Biochemist: How does an antibody grip a site where lysines and carboxylates lie among small, nonpolar side chains? Covering those charges costs them their water. The target is UniProt P78833: MSFPASTHVYIAKIIGKKGEGDKILDLLSKVNEHVLKSEPFTKTYYFARDAKNPDYIFGLELYDSKEVLENSHKTSNPFLAFANYLTSTHAPLAEPLQLLNFKVVDGHLDKDNLGPDAKDYVLYTEYTGDSATLKQQLTVNPKADTSLIIHSLDDPSLYAVVTRYSKSGIEPGPAEISGATSVSQQVIYSGVGFLNRP

The starting Fv, numbered sequentially along each chain, is: VH: QVQLQQWGAGLLKPSETLSLTCAVYGGSFSDYYWSWIRQPPGKGLEWIGEIYHSGSTNYNPSLKSRVTISVETSKNQFSLKLSSVTAADTAVYYCARGDYWDGSFDYWGRGTLVTVSS VL: DIEMTQSPDSLAVSLGERATINCRSSQSVLYSSNNKNYLAWYQQNPGQPPKLLIYWASTRESGVPDRFSGSGSGTDFTLTISSLQAEDVAVYYCQQYYSTPYTFGQGTKVEIK

A model of the two together, with the target as the first chain:
């Protein structure tokens, strides 16, 4: 499945204080219910825990309409409840919310939904280096159920790759990219939402 | 009302560098892609490339080796450089606004004729 | 690259009559997930920049007269001028914005018969 050039991707990094991960994901599960029911043009809305830090929440959001984001998603009651919690005097975050902007370079999404009990891992890898070299060297993994190559709108040197395997015996492997000057990998699972709209 | 004003040298010799600037008035600079599009006399339109206010660019592969698009966000301006020009680069050059969420072009500059002598 | 092909190259139509311009893309510009066609139509008068008429294949840009309409899906698209006026004498271009590089049709010149 190819994506229009205008497809927009958010990577959310939500670093909660100790013990906050459960509440953050609970609020996000309610946002996800609204997105599934009422925002049919949101194609990815997935939030999950970092494998090493359960209070660090990674988010992947994919939109192909500014109208859905601005007029439906950001004004919904579940989203407002979530946003109000994050900015409340309770101060649940250990670090400021990061919302990173990307465009799709290449890839595909599968039709499976990951639930909180999912046994599949999502691998999120950031590559920093020469933009032209990274674009040439990063390739879609056809064996993965989800394989996205995304390019930062805010930092031209930054690419990221999102992969998921839903079938047994296929493990995410690190891509060997000679053009990268920095590589950062994050293993994610136990989330809410969907990687492709069912 | 959004307006795009463009300027730059209109007569070049072969091997010189084409340089054009477009200034944006009356609208947001940060919510859009900003494009250069050219039209040889009596012919169709060719998209050259685009830039986002962060400096992120996409270029037409046919021109990528010779094209640089840059932005001066504090001035709401973006510029085109096309190196090593030949007579084939003779065209009217337009700047245009593309929606961040799509790639249709709703506002255009008036165009600058650039002639490359033979 | 997605190639855009228009037909006819030129068209002569009597005032008040219907003008029909076709556009074909080499690949589908329909994104099934949002059911939108990433296709636009432009009008270009002599000595002027192109003017956006239609986007999403069938949505008129603000200020465009009702006589202009777009239709089609996937790979085949049509611009219709239901009752040609003198000011409609121009060259018309289709454009895909599904993938970069964005590409235009070669143009269709519309003249009064």
């Amino acid at each position: 499945m190819s994506f229009p050039a205008s497809t927009h991707v958010y990577i959310a990094k939500i670093i909660g204080k100790k013990g906050e991960g459960d509440k953050i994901l609970d609020l996000l599960s309610k946002v996800n219910e609204h997105v599934l029911k009422s925002e049919p043009f949101t194609k990815t809305y997935y939030f999950a825990r970092d494998a090493k830090n359960p209070d660090y929440i990674f988010g992947l959001e994919l939109y192909d309409s500014k109208e859905v984001l601005e007029n439906s998603h950001k004004t919904s009651n579940p989203f407002l409840a979530f946003a109000n919690y994050l900015t409340s005097t309770h101060a649940p975050l250990a670090e400021p919310l990061q919302l990173l902007n990307f465009k799709v370079v290449d890839g595909h999404l599968d039709k499976d939904n990951l639930g909180p009990d999912a046994k599949d891992y999502v691998l999120y890898t950031e590559y920093t280096g020469d933009s032209a070299t990274l674009k040439q060297q990063l390739t879609v993994n056809p064996k993965a159920d989800t394989s996205l190559i995304i390019h930062s709108l805010d930092d031209p040197s930054l690419y990221a790759v999102v992969t998921r395997y839903s079938k047994s015996g296929i493990e995410p492997g690190p891509a060997e990219i000679s053009g990268a000057t920095s590589v950062s990998q994050q293993v994610i699972y136990s989330g809410v939402g969907f990687l492709n709209r069912p | 009302q959004v307006q795009l004003q463009q300027w730059g040298a209109g007569l070049l010799k072969p091997s010189e560098t084409l340089s054009l600037t477009c200034a944006v008035y009356g609208g947001s600079f940060s919510d859009y892609y900003w494009s250069w599009i050219r039209q040889p006399p009596g012919k169709g339109l060719e998209w050259i490339g685009e830039i986002y206010h962060s400096g992120s660019t996409n270029y037409n592969p046919s021109l990528k080796s010779r094209v640089t698009i840059s932005v001066e966000t504090s001035k709401n301006q973006f510029s085109l450089k096309l190196s090593s020009v030949t007579a084939a680069d003779t065209a009217v050059y337009y700047c245009a606004r593309g929606d961040y969420w799509d790639g249709s072009f709703d506002y255009w500059g008036r165009g600058t004729l650039v002639t490359v002598s033979s | 690259d997605i190639e855009m092909t228009q037909s006819p190259d030129s068209l002569a139509v009597s005032l008040g009559e219907r003008a029909t311009i076709n556009c074909r893309s080499s690949q589908s510009v329909l994104y099934s997930s949002n059911n939108k066609n990433y296709l636009a139509w432009y009008q270009q008068n002599p000595g002027q920049p192109p003017k956006l008429l239609i986007y999403w294949a069938s949505t008129r840009e603000s200020g465009v007269p009702d006589r202009f309409s777009g239709s089609g899906s996937g790979t085949d698209f049509t611009l219709t001028i239901s009752s040609l006026q003198a000011e409609d004498v121009a060259v018309y271009y289709c454009q895909q914005y599904y993938s970069t590089p964005y590409t235009f049709g070669q143009g269709t010149k519309v003249e009064i018969k």

Structural biologist: Every structure and outcome here is computed, and would take experiments to confirm. The starting Fv, our first running best, has no reliably predicted pose.

Biochemist: What do VH Ser56→Tyr in CDR-H2 and VH Asp102→Tyr in CDR-H3 do?

Structural biologist: Predicted binding stays just as poor. The pose remains uncertain, leaving no contacts to interpret, and neither substitution is kept.

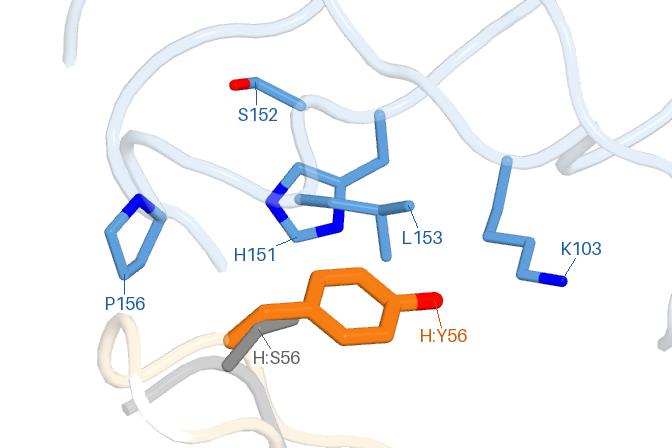
VH Ser56→Tyr, with the old side chain gray, the new one orange, and target Lys103, His151, Ser152, Leu153 and Pro156 blue. In every panel, a dashed line is a polar contact in that particular model; some don't hold up in repeat predictions, and the text doesn't count them.

Biochemist: And VH Trp101→Asp in CDR-H3, with VL Thr100→Tyr in CDR-L3?

Structural biologist: That scores level with the start, again without a dependable pose. The running best stands.

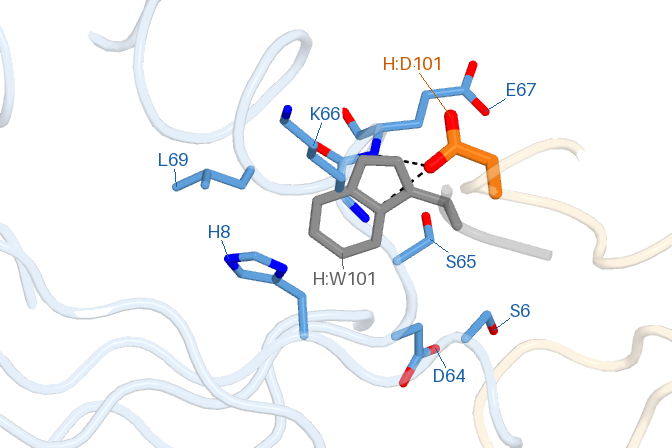
VH Trp101→Asp, with target residues including Asp64, Ser65, Lys66 and Glu67.

Biochemist: What about VH Ser56→Tyr, Asp99→Arg, Trp101→Asp and Asp102→Trp together?

Structural biologist: Predicted affinity rises sharply, making this the running best. A defined pose appears, with VH Tyr56 against target Lys103, His151 and Leu153. In CDR-H3, VH Asp101 forms a salt bridge with target Lys103 and hydrogen bonds to target Ser65 and the Lys66 backbone. VH Trp102 covers target Ser6, Asp64, Ser65 and Val68 and hydrogen bonds to Glu67. VH Arg99 has no consistent partner.

The carboxylate plausibly replaces water around the target's donors, while the indole offers both a broad face and its own donor. No substitution earns the credit alone, though: VH Tyr56 and Asp101 each appeared earlier without settling the pose.

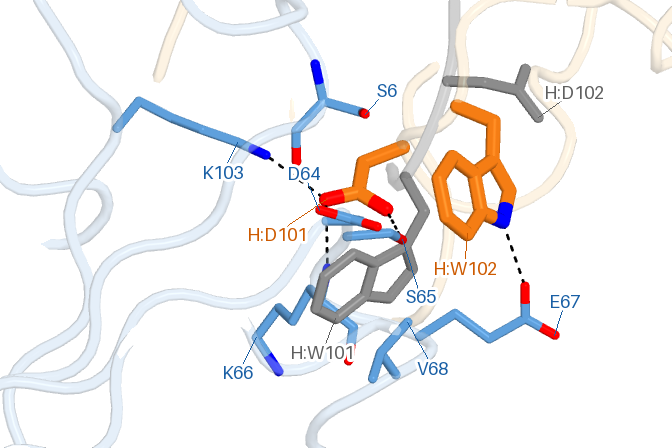
VH Trp101→Asp and Asp102→Trp, with target Ser6, Asp64 through Val68, and Lys103.

Biochemist: How does VL Tyr102→Trp in CDR-L3 compare?

Structural biologist: Predicted binding is essentially unchanged, so it is not adopted. Either ring rests on target Ala5, whose methyl group may offer little more to a larger partner. A new salt bridge from VH Asp31 to target Lys66 brings no net gain.

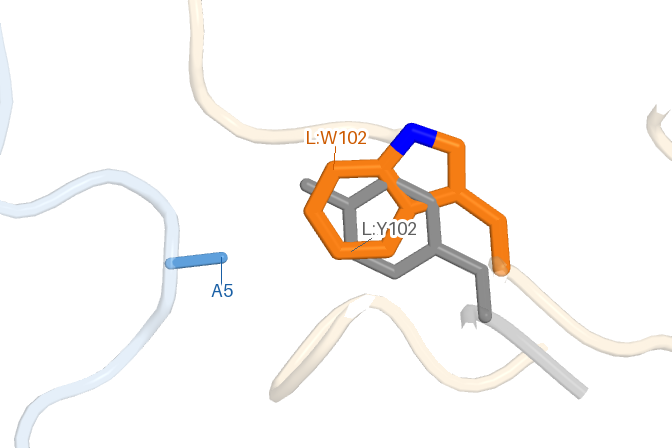
VL Tyr102→Trp beside target Ala5.

Biochemist: What happens with VH Tyr100→Thr in CDR-H3?

Structural biologist: Predicted affinity falls steeply, and tyrosine stays. Both side chains lie against target Glu67, but with threonine, neighbouring VH Asp101 loses its hydrogen bond and packing with target Ser65 and its salt bridge to Lys103. I infer that the ring helps hold the loop in position.

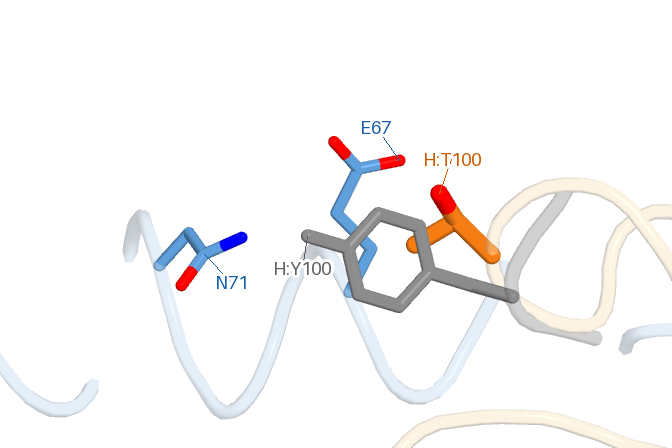
VH Tyr100→Thr, with target Glu67 and Asn71.

Biochemist: Take VH Phe105→Leu in CDR-H3, VL Asn34→His in CDR-L1 and VL Thr100→Tyr.

Structural biologist: This step is predicted to be severely damaging and is discarded. The pose becomes uncertain. Beforehand, VL Asn34 sits against target Phe41 and Asp64, hydrogen bonding to the latter, whereas VH Phe105 has no lasting contact and VL Thr100 only grazes target Ala5. Replacing the amide with a bulkier ring is the natural suspect, but it is not isolated.

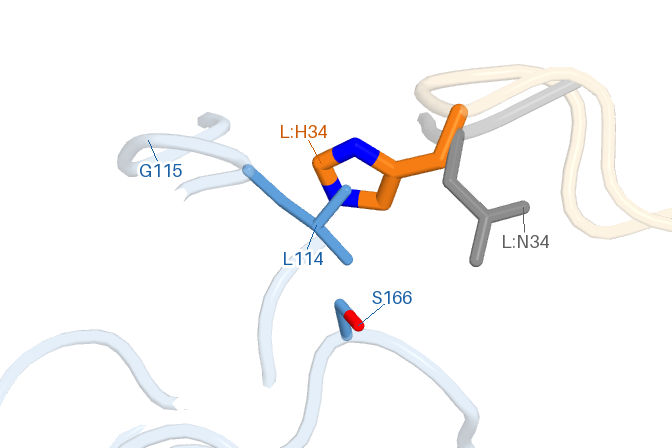
VL Asn34→His, with the old binder overlaid on the new pose and target Leu114, Gly115 and Ser166 drawn.

Biochemist: What about VL Ser99→Thr with Tyr102→Trp?

Structural biologist: The pair scores about even with the running best, which stands. VL position 99 still just brushes target Ala5, and the ring at 102 still leans on it, so the added bulk finds no new partner.

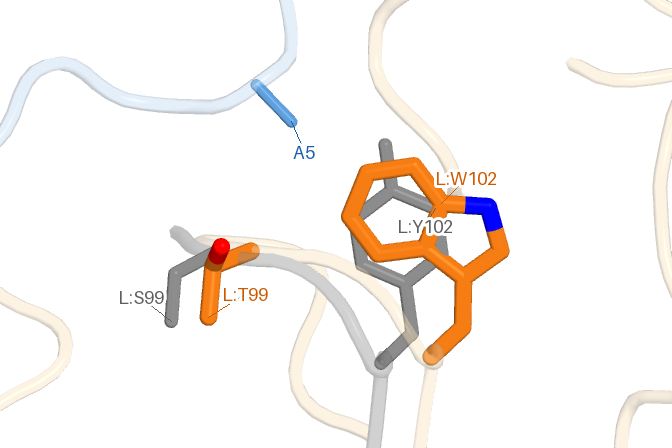
VL Tyr102→Trp and Ser99→Thr around target Ala5.

Biochemist: And VH Asp31→Glu and Asn58→Asp, with VL Ser33→Asp and Thr100→Tyr?

Structural biologist: Predicted binding hardly moves, and none is kept. In CDR-L1, VL Asp33 adds a salt bridge and backbone hydrogen bond to target Lys43, while VL Tyr100 settles against target Ala5. VH Glu31 only skims target Lys66, and VH position 58 stays unengaged. However, VH Asp101 loses its bridge to target Lys103, so gains and losses may cancel.

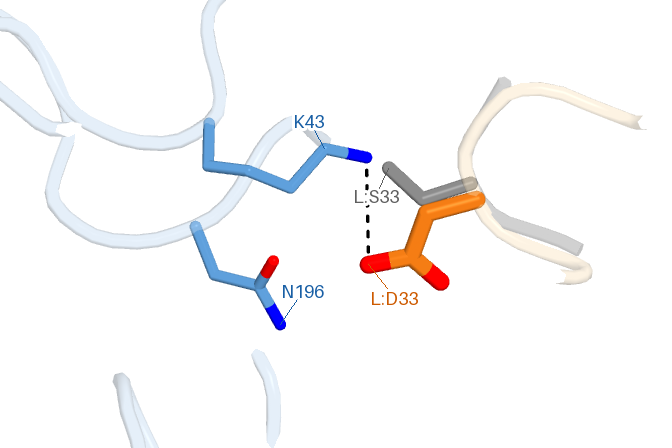
VL Ser33→Asp, with target Lys43 and Asn196.

Biochemist: What of VH Ser104→Tyr in CDR-H3 with VL Thr100→Tyr?

Structural biologist: Predicted binding is slightly improved, and both carry forward. VL Tyr100 packs against target Ala5, which threonine scarcely reached, although VL Tyr98 loses contact with target Phe3. Neither residue at VH 104 steadily meets the target. Better coverage of the alanine could explain the gain, but so could an indirect loop effect.

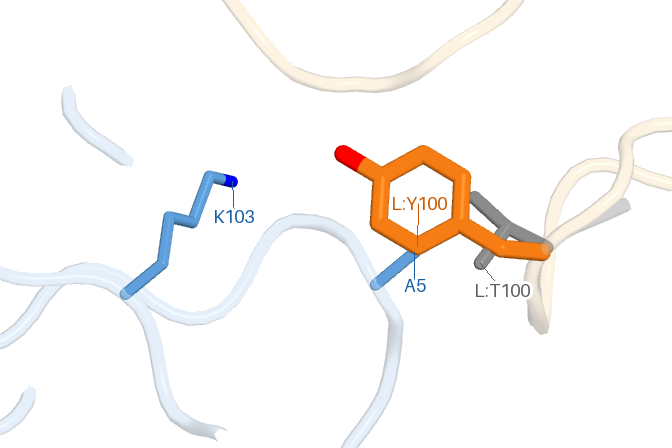
VL Thr100→Tyr, with target Ala5 and Lys103.

Biochemist: Now VH Tyr33→Phe, Asn58→Asp and Gly98→Glu, plus VL Ser99→Thr and Tyr102→Trp?

Structural biologist: That scores slightly above the running best and replaces it. In CDR-H1, VH position 33 trades packing on target Lys103 for a glancing touch on Leu153. VH positions 58 and 98 make no steady contact, and the VL pair meets target Ala5 as before. These contacts do not explain the gain.

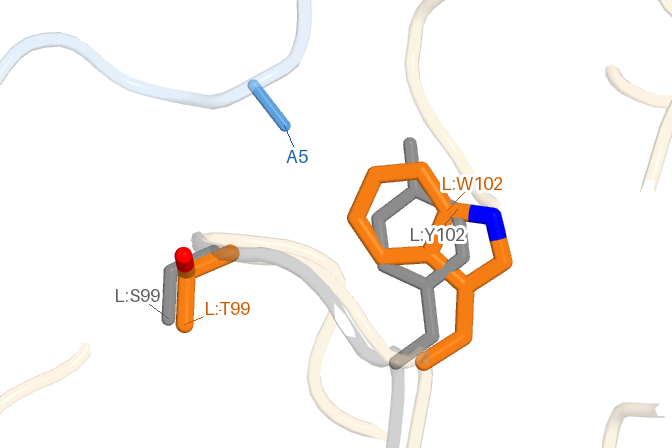
VL Tyr102→Trp and Ser99→Thr, shown with target Ala5.

Biochemist: What does VH Tyr56→Met do?

Structural biologist: It is predicted to be tolerated, without benefit, so tyrosine remains. The ring spans target Lys103, His151, Ser152 and Leu153, while methionine lies on Leu153 and Pro156. A flexible nonpolar chain apparently serves about as well here.

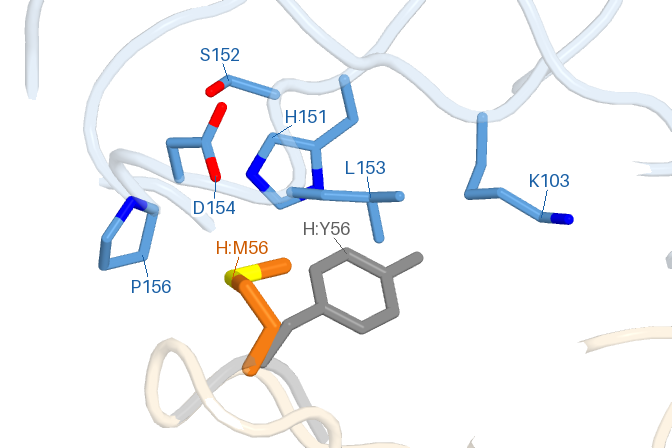
VH Tyr56→Met, with target Lys103, His151 through Asp154, and Pro156.

Biochemist: And VH Lys64→Gln in the framework, with VH Phe105→Leu and VL Ser33→Asp?

Structural biologist: Predicted affinity holds roughly steady, and the running best stays. Neither VH position engages the target. VL position 33 swaps a hydrogen bond to target Lys43 for a salt bridge, which perhaps only repays the cost of desolvating the charges.

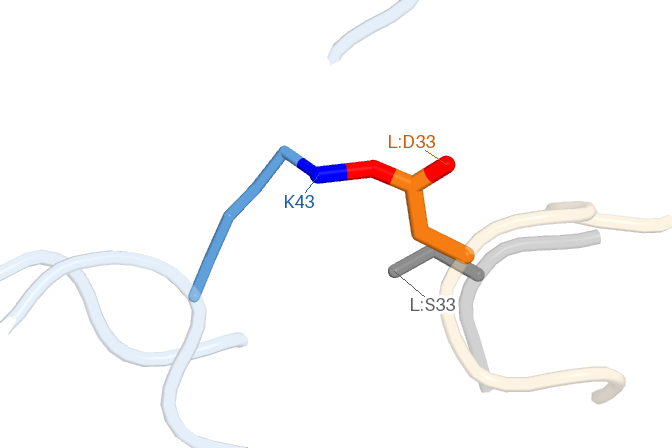
VL Ser33→Asp beside target Lys43.

Biochemist: How about VH His53→Asp in CDR-H2 with VH Phe105→Leu?

Structural biologist: They are expected neither to help nor to hurt, and are left out. Neither position has a steady target contact before or after. Elsewhere, VH Arg99 pairs with target Glu67, while VH Asp31 nears the like-charged target Glu70.

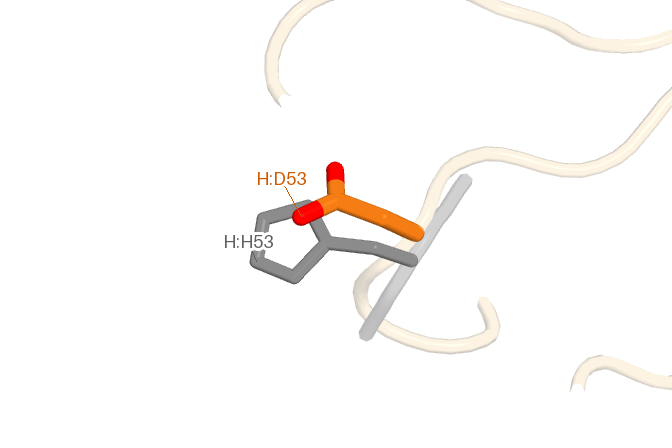
VH His53→Asp, with no target residue near enough to draw.

Biochemist: And just VH Lys64→Gln with Phe105→Leu?

Structural biologist: Predicted binding is about the same, so nothing changes hands. Both positions remain unengaged, and the bridge from VH Arg99 to target Glu67 recurs without evident benefit.

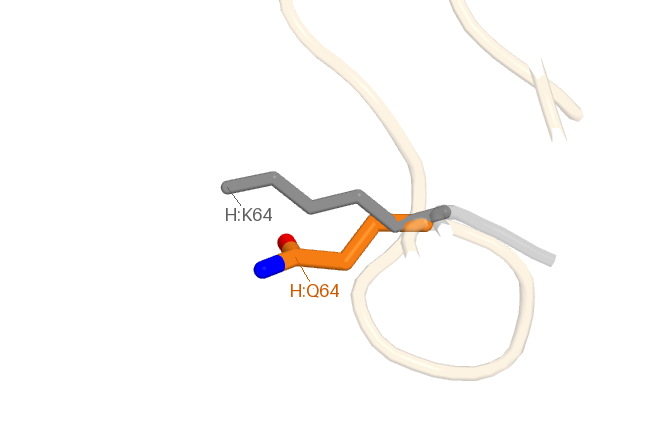
VH Lys64→Gln, with no target residue within drawing range.

Biochemist: What about VH Phe33→Met with Tyr100→Asn?

Structural biologist: Predicted binding is greatly reduced, and both are dropped. VH position 33 still grazes target Leu153. VH Asn100 hydrogen bonds to target Glu67 but lacks tyrosine's bond to Asn71. VH Asp101 gains a bridge to target Lys66 as VH Asp31 loses one, and again gives up its hydrogen bond to target Ser65. The parallel with threonine points to the missing ring at VH 100, though methionine may contribute.

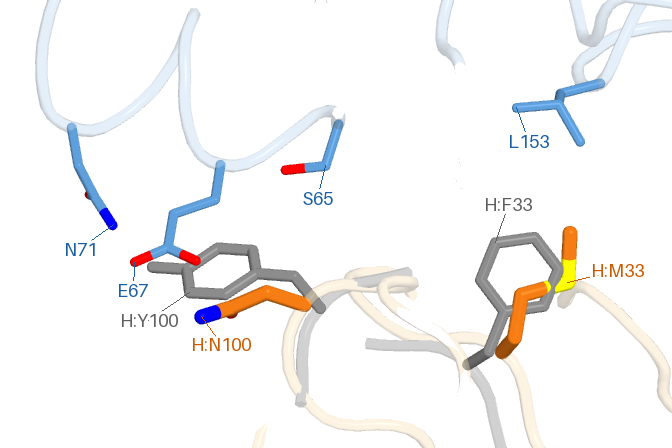
VH Tyr100→Asn and Phe33→Met, with target Ser65, Glu67, Asn71 and Leu153.

Biochemist: Which design comes out best overall?

Structural biologist: The one carrying VH Phe33, Tyr56, Asp58, Glu98, Arg99, Asp101, Trp102 and Tyr104, with VL Thr99, Tyr100 and Trp102. It scores far above the start, with a confidently predicted interface: VH: QVQLQQWGAGLLKPSETLSLTCAVYGGSFSDYFWSWIRQPPGKGLEWIGEIYHSGYTDYNPSLKSRVTISVETSKNQFSLKLSSVTAADTAVYYCARERYDWGYFDYWGRGTLVTVSS VL: DIEMTQSPDSLAVSLGERATINCRSSQSVLYSSNNKNYLAWYQQNPGQPPKLLIYWASTRESGVPDRFSGSGSGTDFTLTISSLQAEDVAVYYCQQYYTYPWTFGQGTKVEIK

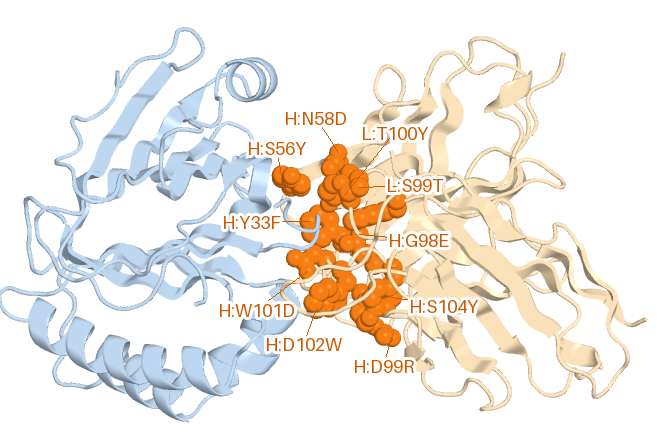
The final complex, with the target pale blue, the binder pale orange, and side chains differing from the start as orange spheres.

Biochemist: So what does this target want from a binder?

Structural biologist: The predictions favor a carboxylate between two aromatics in CDR-H3: VH Tyr100 at target Glu67 and Asn71, VH Asp101 at target Ser65, Lys66 and Lys103, and VH Trp102 across target Ser6, Asp64 and Val68. Beside that core, they accept tyrosine or methionine at VH 56 against target Leu153. VL aromatics cover target Pro4 and Ala5, and the VL Asn34 amide bonds to target Asp64.

Extra peripheral salt bridges bring no clear predicted gain. Avoid small polar replacements for VH Tyr100, and be wary of histidine at VL 34, since both substitutions that accompany it in the lost pose are tolerated in other combinations.